# Side-chain recognition between a minibinder and a Tox-PL protein

The target is a Tox-PL domain-containing protein from Microbulbifer.

Target sequence, possibly one domain of the protein: MSTYLVRAEWAIDHVKNTVRIKAGNRAEGINRRQDERVGTNDWITRGRKFARQQFAQRNLQPGLGEADIRAQVAAFSKCGNCTEQSALAFEYLRGRGERGLAWMGLPDQDHMFVVMGLHTQPRDNAFFSIGGGTPQGWGPNAVVCDPWYHEWFLVRDDWNRKIRHILNESGGALLPDGTWCKIQCRAYV

Starting minibinder: GISDIRAENIADRLFEAVYSGSMERFRDFRERHSEEEIRAAVEFLVREDGKDHAEKLLKAMQKILDSSSSDEGDQKLFSLAKEIIRQ

Modelled complex:
Amino acid sequence: MSTYLVRAEWAIDHVKNTVRIKAGNRAEGINRRQDERVGTNDWITRGRKFARQQFAQRNLQPGLGEADIRAQVAAFSKCGNCTEQSALAFEYLRGRGERGLAWMGLPDQDHMFVVMGLHTQPRDNAFFSIGGGTPQGWGPNAVVCDPWYHEWFLVRDDWNRKIRHILNESGGALLPDGTWCKIQCRAYV
Amino acid sequence: GISDIRAENIADRLFEAVYSGSMERFRDFRERHSEEEIRAAVEFLVREDGKDHAEKLLKAMQKILDSSSSDEGDQKLFSLAKEIIRQ
């Protein structure tokens, strides 16, 4: 069992059970009322507005400053989608002293997650093909930590299967093998 | 049309791309979104964040354009954003 894999699980537990984040773009249980979803989305919008204002006014560091402010807002509001939940996981792990840690995005799928166990900063705007293996340079110990999907996995073992699932859920359309997908590194420590 | 949730998501991508200071991120944003989507995102930012903050975004865009070789598409994105913000 990887020490990165165990710590990824801790970060997801922190997001889901300590902060207790509610998502606005995903059903949380069978009986969640429509007015609760509207309220959650309103808080996410308010939080995102505040984060943009703070980032612009304080001239915060791109990437790291954004992750920090979005995590703080989400911890306060208890509301967040993939951007906020991944920022919370990233900041939790960073606060515990993790290195080789990236806040990653799939811009075509409008999705964000965390990758741990990296030896070097991953290439920004890299591409991978579905079924073609991991993005170059992640190393043998890389672990995905995705609190929104409630997934954590060792990339060398599960990338092709798990990333296909994430892409299909996020994009809403099934993407065939061989399709090139872009991945962005928004922050790294 | 473009839903408010969609417009917000695109607005956040535009914000990130512009404040990164990177022409690569700016062009990636431009290439990924239609004019209709970009208009919806900029209108969202003006409505939600106000003109003063939208003007700061426009200044950050100008910095990107000033710091590298821009093409016609880059100038079109800037012009569209300026039109909407300064209506």

All structures and binding effects described here are model predictions, and experiments might show something different.

## The charged faces of helices 1 and 2

The first round pairs R13Y with R25L, and versus the starting design this variant is predicted to be much the weaker binder. The binder's Arg13, in helix 1, forms a salt bridge with target Asp110. Its Arg25, in helix 2, pairs with target Asp124, rests against Gln184 and hydrogen-bonds to the Cys185 backbone. The variant has no reliable pose. Losing positive charge opposite these aspartates is a plausible cause, though the replacements cannot be judged separately.

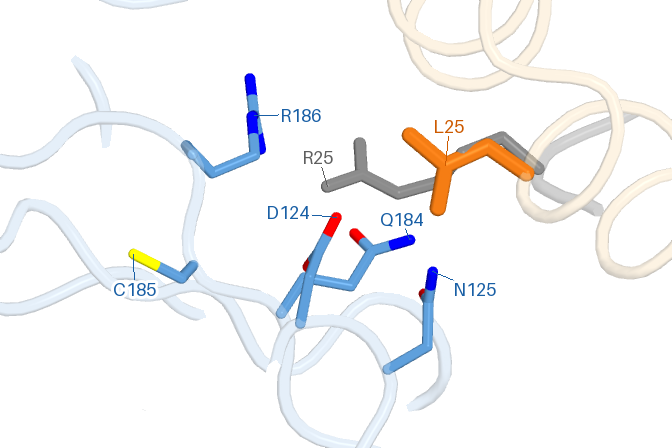
R25L, with the old side chain in gray, the new one in orange, and target Asp124, Asn125, Gln184, Cys185 and Arg186 in blue. Here and below, any dashes link polar atoms that lie close in one sampled model; some don't hold up in repeat predictions, and the text doesn't count them.

For predicted binding to the target, E16D with D28P is strongly detrimental. In the baseline, the best design so far, binder Glu16 lies against target Arg186, while binder Asp28 pairs with target Lys182 and hydrogen-bonds to Gln184. The variant cannot be placed with confidence. Aspartate shortens the reach from helix 1, and proline removes a charge and may distort helix 2, so either could be responsible.

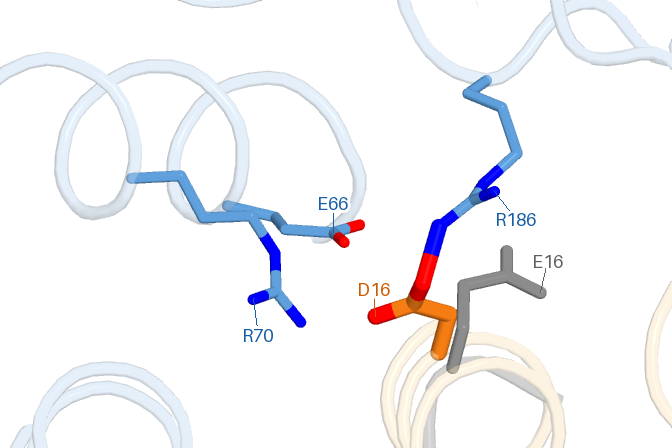
E16D beside target Glu66, Arg70 and Arg186.

## Around target Lys49 and Arg52

The next round models E48V, which appears to enhance binding greatly. Binder Glu48, in helix 3, hydrogen-bonds to target Lys49 through its backbone, without forming a salt bridge. Valine keeps that bond and also packs against the lysine. The gain may arise because a lysine's hydrocarbon stem offers a good surface for a small nonpolar group. E48V joins the baseline.

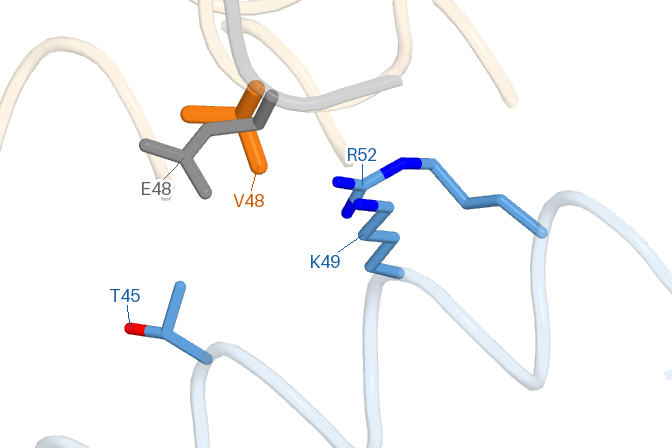
E48V with target Thr45, Lys49 and Arg52.

Versus this new baseline, the F15S variant is predicted to be the weaker binder. The binder's Phe15, in helix 1, lies against target Arg52 and Phe55, whereas serine reaches only Arg52. Elsewhere, binder Glu8 gains a salt bridge to target Arg48, but binder Glu24 loses its hold on target Asn125. In this setting, the new contacts seem not to repay the lost ones.

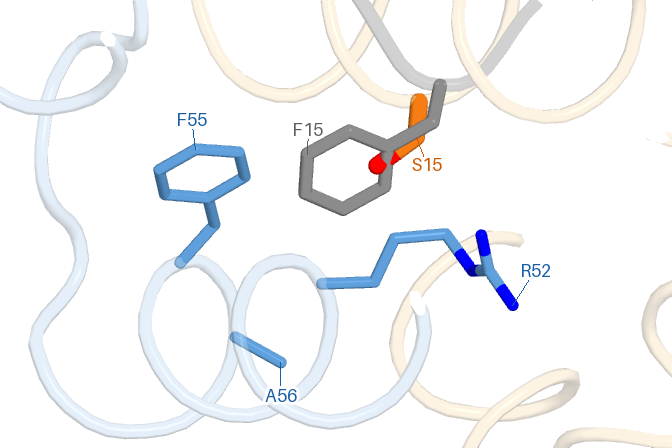
F15S facing target Arg52, Phe55 and Ala56.

For binding, L45A is computed to be highly detrimental. Binder Leu45, in helix 3, leans on target Arg52, while alanine makes no lasting contact with the target. Packing against target Asp110, Asn125 and Gln184 also lessens, which suggests that the leucine's bulk helps seat the whole binder.

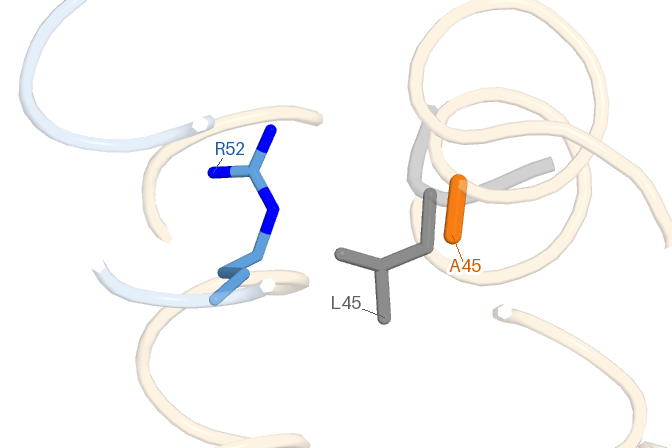
L45A next to target Arg52.

When D49S is modeled, it appears to impair binding severely. The binder's Asp49, a turn farther along helix 3, forms a salt bridge with target Arg52. With serine, no dependable pose emerges. A neutral hydroxyl is probably a poor substitute for a carboxylate facing the arginine's positive charge.

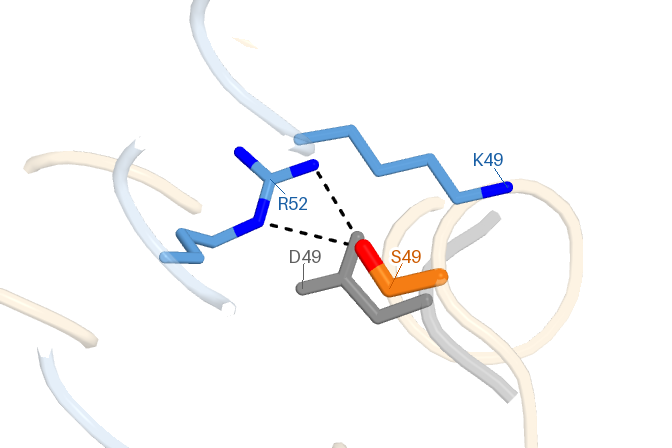
D49S with target Lys49 and Arg52.

## The target loop at Asn125

Against the baseline, which still carries only E48V, the E24W variant is expected to bind far more weakly. Binder Glu24, in helix 2, both touches target Asn125 and hydrogen-bonds to it. Tryptophan keeps the touch without the bond, and neighboring binder Arg25 comes away from target Gln184. A bulky ring seems ill suited to this polar loop.

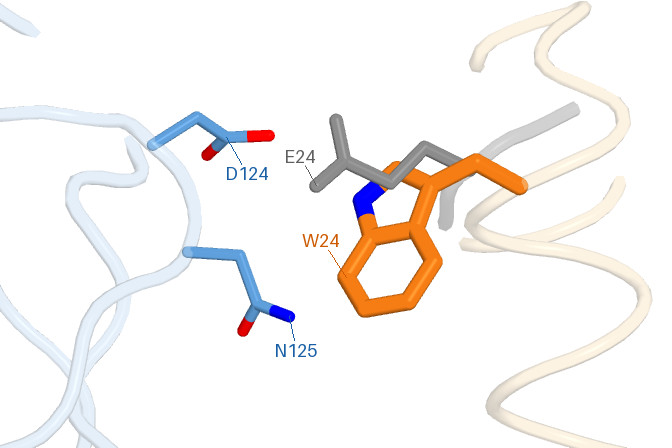
E24W beside target Asp124 and Asn125.

## The target's helical surface from Thr45 to Ala56

For predicted binding, E8N together with Y19F is detrimental. Both replacements lie in helix 1. Binder Glu8 touches and hydrogen-bonds to target Thr45, whereas asparagine turns to target Arg48 and Arg52. Binder Tyr19 covers target Phe55 and Ala56, but phenylalanine here retains only Ala56. The salt bridge from binder Glu16 to target Arg186 also disappears. The loss cannot be assigned to either replacement alone.

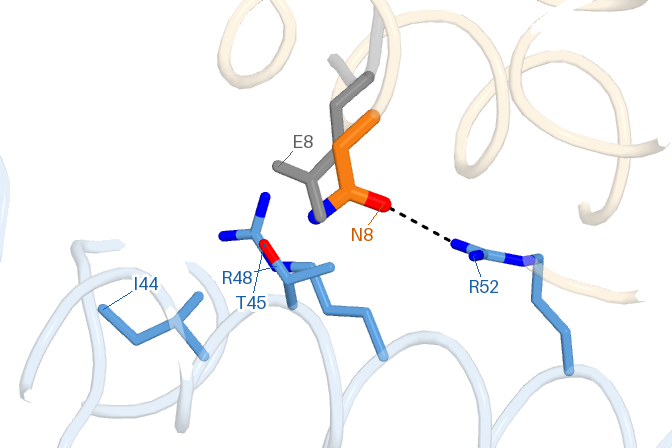
E8N among target Ile44, Thr45, Arg48 and Arg52.

Modeled next is D49E, and it appears to weaken binding sharply. Glutamate preserves the charge with which binder Asp49 engages target Arg52, yet the variant finds no convincing pose. Taken with D49S, this suggests that the site needs both negative charge and the short reach of aspartate. Even one extra methylene can misplace a carboxylate.

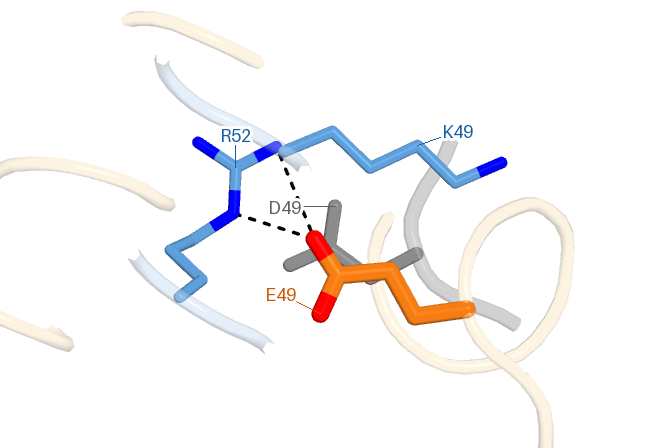
D49E near target Lys49 and Arg52.

Versus the baseline, the Y19L variant is predicted to be much the weaker binder. Leucine still meets target Phe55 and Ala56, as binder Tyr19 does, so the local contacts do not explain the size of the loss. Farther away, binder Val48 no longer packs against target Lys49, nor binder Arg25 against target Gln184. A branched side chain may seat helix 1 differently from a flat ring.

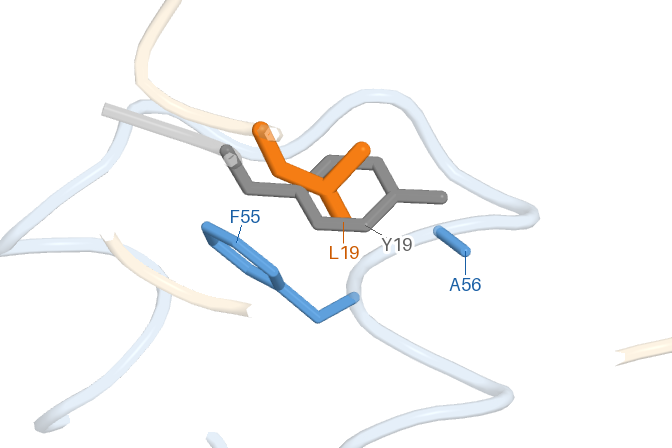
Y19L against target Phe55 and Ala56.

For binding, the combination of E8N and F15S is computed to be about neutral. Binder Ser15 again touches target Arg52 and gives up Phe55. Binder Asn8 keeps the glutamate's contacts with target Thr45 and adds a hydrogen bond to Arg52. Since F15S alone is unfavorable, E8N seems to compensate in this background, perhaps through that bond. The baseline is unchanged.

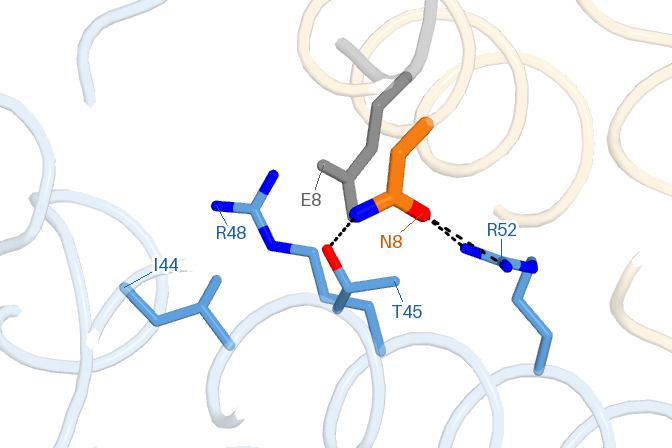
E8N with target Ile44, Thr45, Arg48 and Arg52 drawn around it.

The following round models F15S with Y19F, and the pair appears to enhance binding greatly. Binder Ser15 keeps only target Arg52 from the old ring's contacts, while binder Phe19 covers target Phe55 and Ala56, as tyrosine does. The pose, however, shifts. Binder Glu8 leaves target Thr45 for a salt bridge with Arg48, binder Asp12 loses its own bridge to that arginine, and binder Arg13 gains packing against target Pro107.

Comparison with F15S alone shows that Y19F makes the difference when serine is present, although it brings no such gain alongside Phe15 and Asn8. Removing a ring and a hydroxyl one turn apart may let helix 1 settle into a better position. Both replacements join E48V in the baseline.

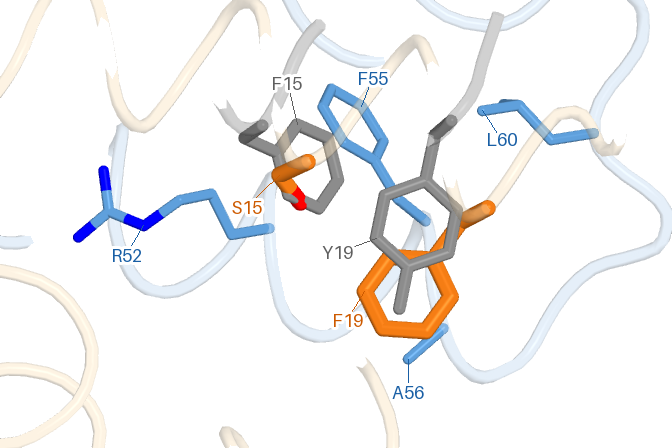
Y19F and F15S with target Arg52, Phe55, Ala56 and Leu60.

Relative to this baseline, the E8K variant is expected to be a far weaker binder. Binder Glu8 now rests on target Arg48 and pairs with its charge, and with lysine there is no trustworthy pose. Neutral asparagine can be tolerated here in an earlier background, so repulsion from target Arg48 and nearby Arg52 may matter in addition to the lost bridge.

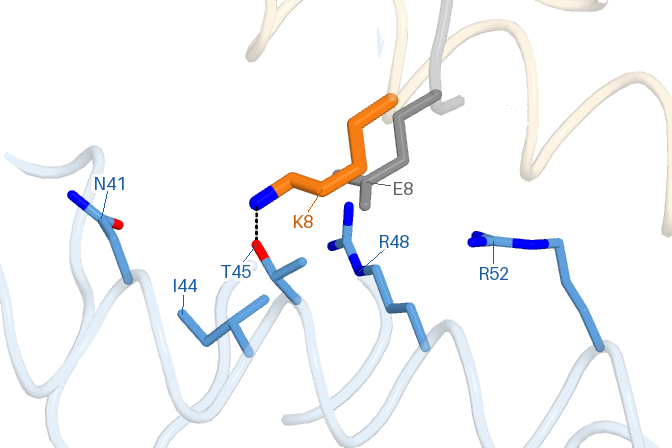
E8K amid target Asn41, Ile44, Thr45, Arg48 and Arg52.

## From the target's Pro62 loop to Arg52 and Asp124

For predicted binding, E16L with R25Q is strongly detrimental. Binder Glu16 now touches target Phe55 and Glu66 and hydrogen-bonds to the Gly63 backbone. Leucine keeps the packing, adds target Pro62 and removes a close approach of negative charges, but loses the bond. Binder Arg25 lies against target Pro62 and Arg186 and bonds to the latter's backbone, whereas glutamine keeps only Pro62. These backbone bonds may be worth more than relief from like charges, though neither replacement is tested alone.

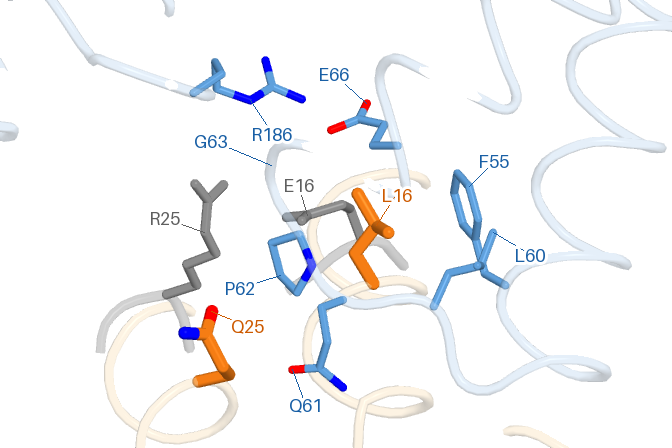
E16L and R25Q with target Phe55, Pro62, Gly63, Glu66 and Arg186.

In the model, A11D appears to impair binding severely. Binder Ala11, in helix 1, only grazes target Arg52. An aspartate could in principle pair with that arginine, but the variant has no reliable placement. Binder Asp12 and Asp49 already engage it, so another carboxylate may crowd them or disturb the binder's own packing.

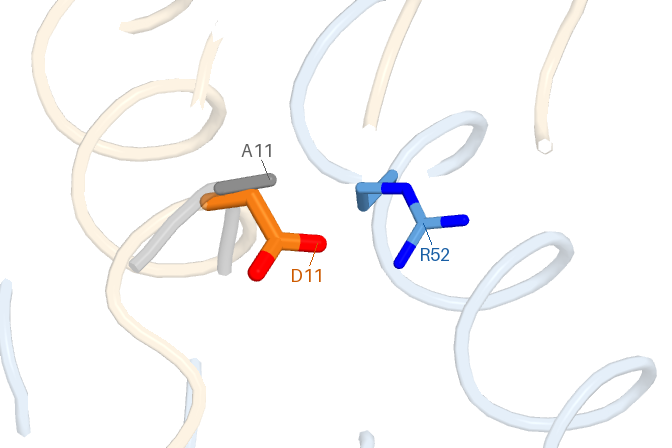
A11D beside target Arg52.

Versus the baseline, the variant with F19M and R25G is predicted to bind much more weakly. It gives up the binder ring that covers target Phe55 and Ala56, along with the arginine that reaches target Pro62 and Arg186. No credible pose results. A flexible methionine may fit the patch poorly, and glycine may loosen helix 2, but their shares in the loss are unknown.

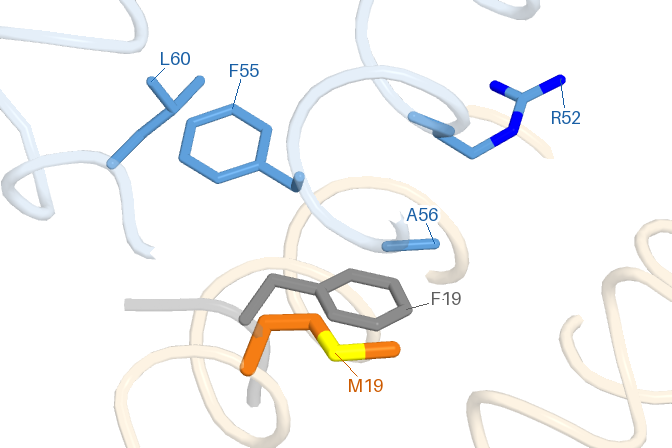
F19M facing target Arg52, Phe55, Ala56 and Leu60.

For binding, A11Y with D49E is computed to be highly detrimental. Both binder positions face target Arg52, Ala11 with a glancing contact and Asp49 with a salt bridge, and the variant cannot be confidently placed. D49E alone has the same effect on an earlier baseline, so this round says little about whether tyrosine fits at position 11.

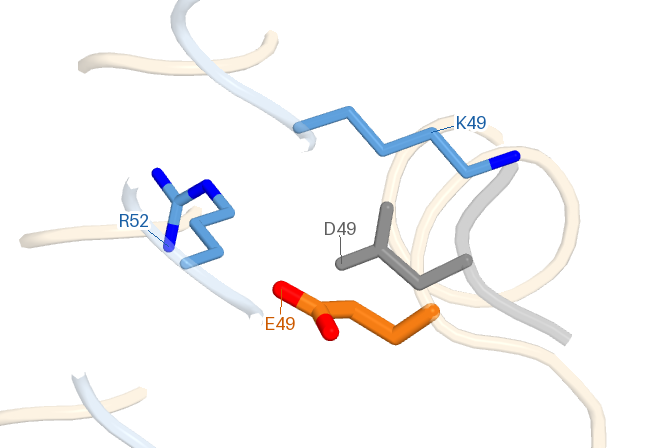
D49E with target Lys49 and Arg52.

Modeled together, S15Y and R25Y appear to weaken binding greatly. Binder Tyr15 touches target Arg52, as serine does. Binder Tyr25 abandons the arginine's contacts with target Pro62 and Arg186 and hydrogen-bonds to Asp124 instead. Binder Arg13 also loses packing against target Pro107, and binder Ser20 against target Leu60. The added rings may push the binder out of its favored position, though neither can be singled out.

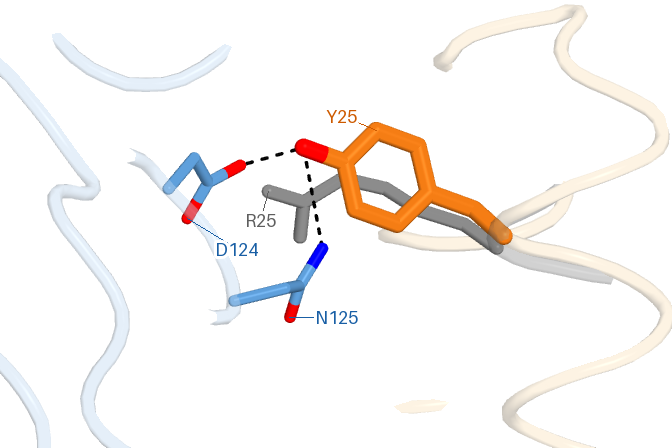
R25Y near target Asp124 and Asn125, with the old binder laid onto the new pose.

## The interface as a whole

The best design carries E48V, F15S and Y19F. It has a confidently modeled interface and is predicted to bind far better than the starting design.

Final sequence: GISDIRAENIADRLSEAVFSGSMERFRDFRERHSEEEIRAAVEFLVRVDGKDHAEKLLKAMQKILDSSSSDEGDQKLFSLAKEIIRQ

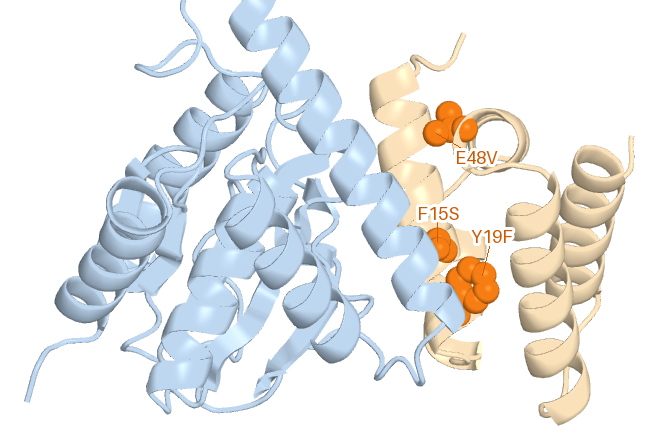
The whole final complex, with the target in pale blue, the binder in pale orange and the side chains that differ from the start as orange spheres.

The predictions favor a binder that meets the target's arginines with well-placed acids. Binder Asp49 pairs with target Arg52 and accepts neither serine nor glutamate. Binder Glu8 pairs with target Arg48, and binder Asp12, which is never varied, engages target Arg52 and Arg70. The charges are reversed at target Asp110, which is met by binder Arg6 and Arg13.

For packing, the predictions favor a compact nonpolar valine at binder position 48 against target Lys49, and an aromatic ring at position 19 over target Phe55 and Ala56. That ring does best as phenylalanine combined with a small serine at 15. Leucine at 45 and glutamate at 24 are preferred to the alternatives tried, although those comparisons precede the shift in pose. Binder Glu16 and Arg25 supply long polar side chains that reach the target backbone, and binder Asp28 bonds to target Gln184, but the support for keeping them comes only from paired replacements.

The predictions disfavor positive charge at binder position 8, an added acid at 11, leucine in place of the ring at 19, tryptophan at 24 and truncation at 45. Proline and glycine in helix 2 also warrant caution. Along helix 1, replacements are best judged in combination, since a side chain that lowers predicted binding alone can belong to the most favorable arrangement.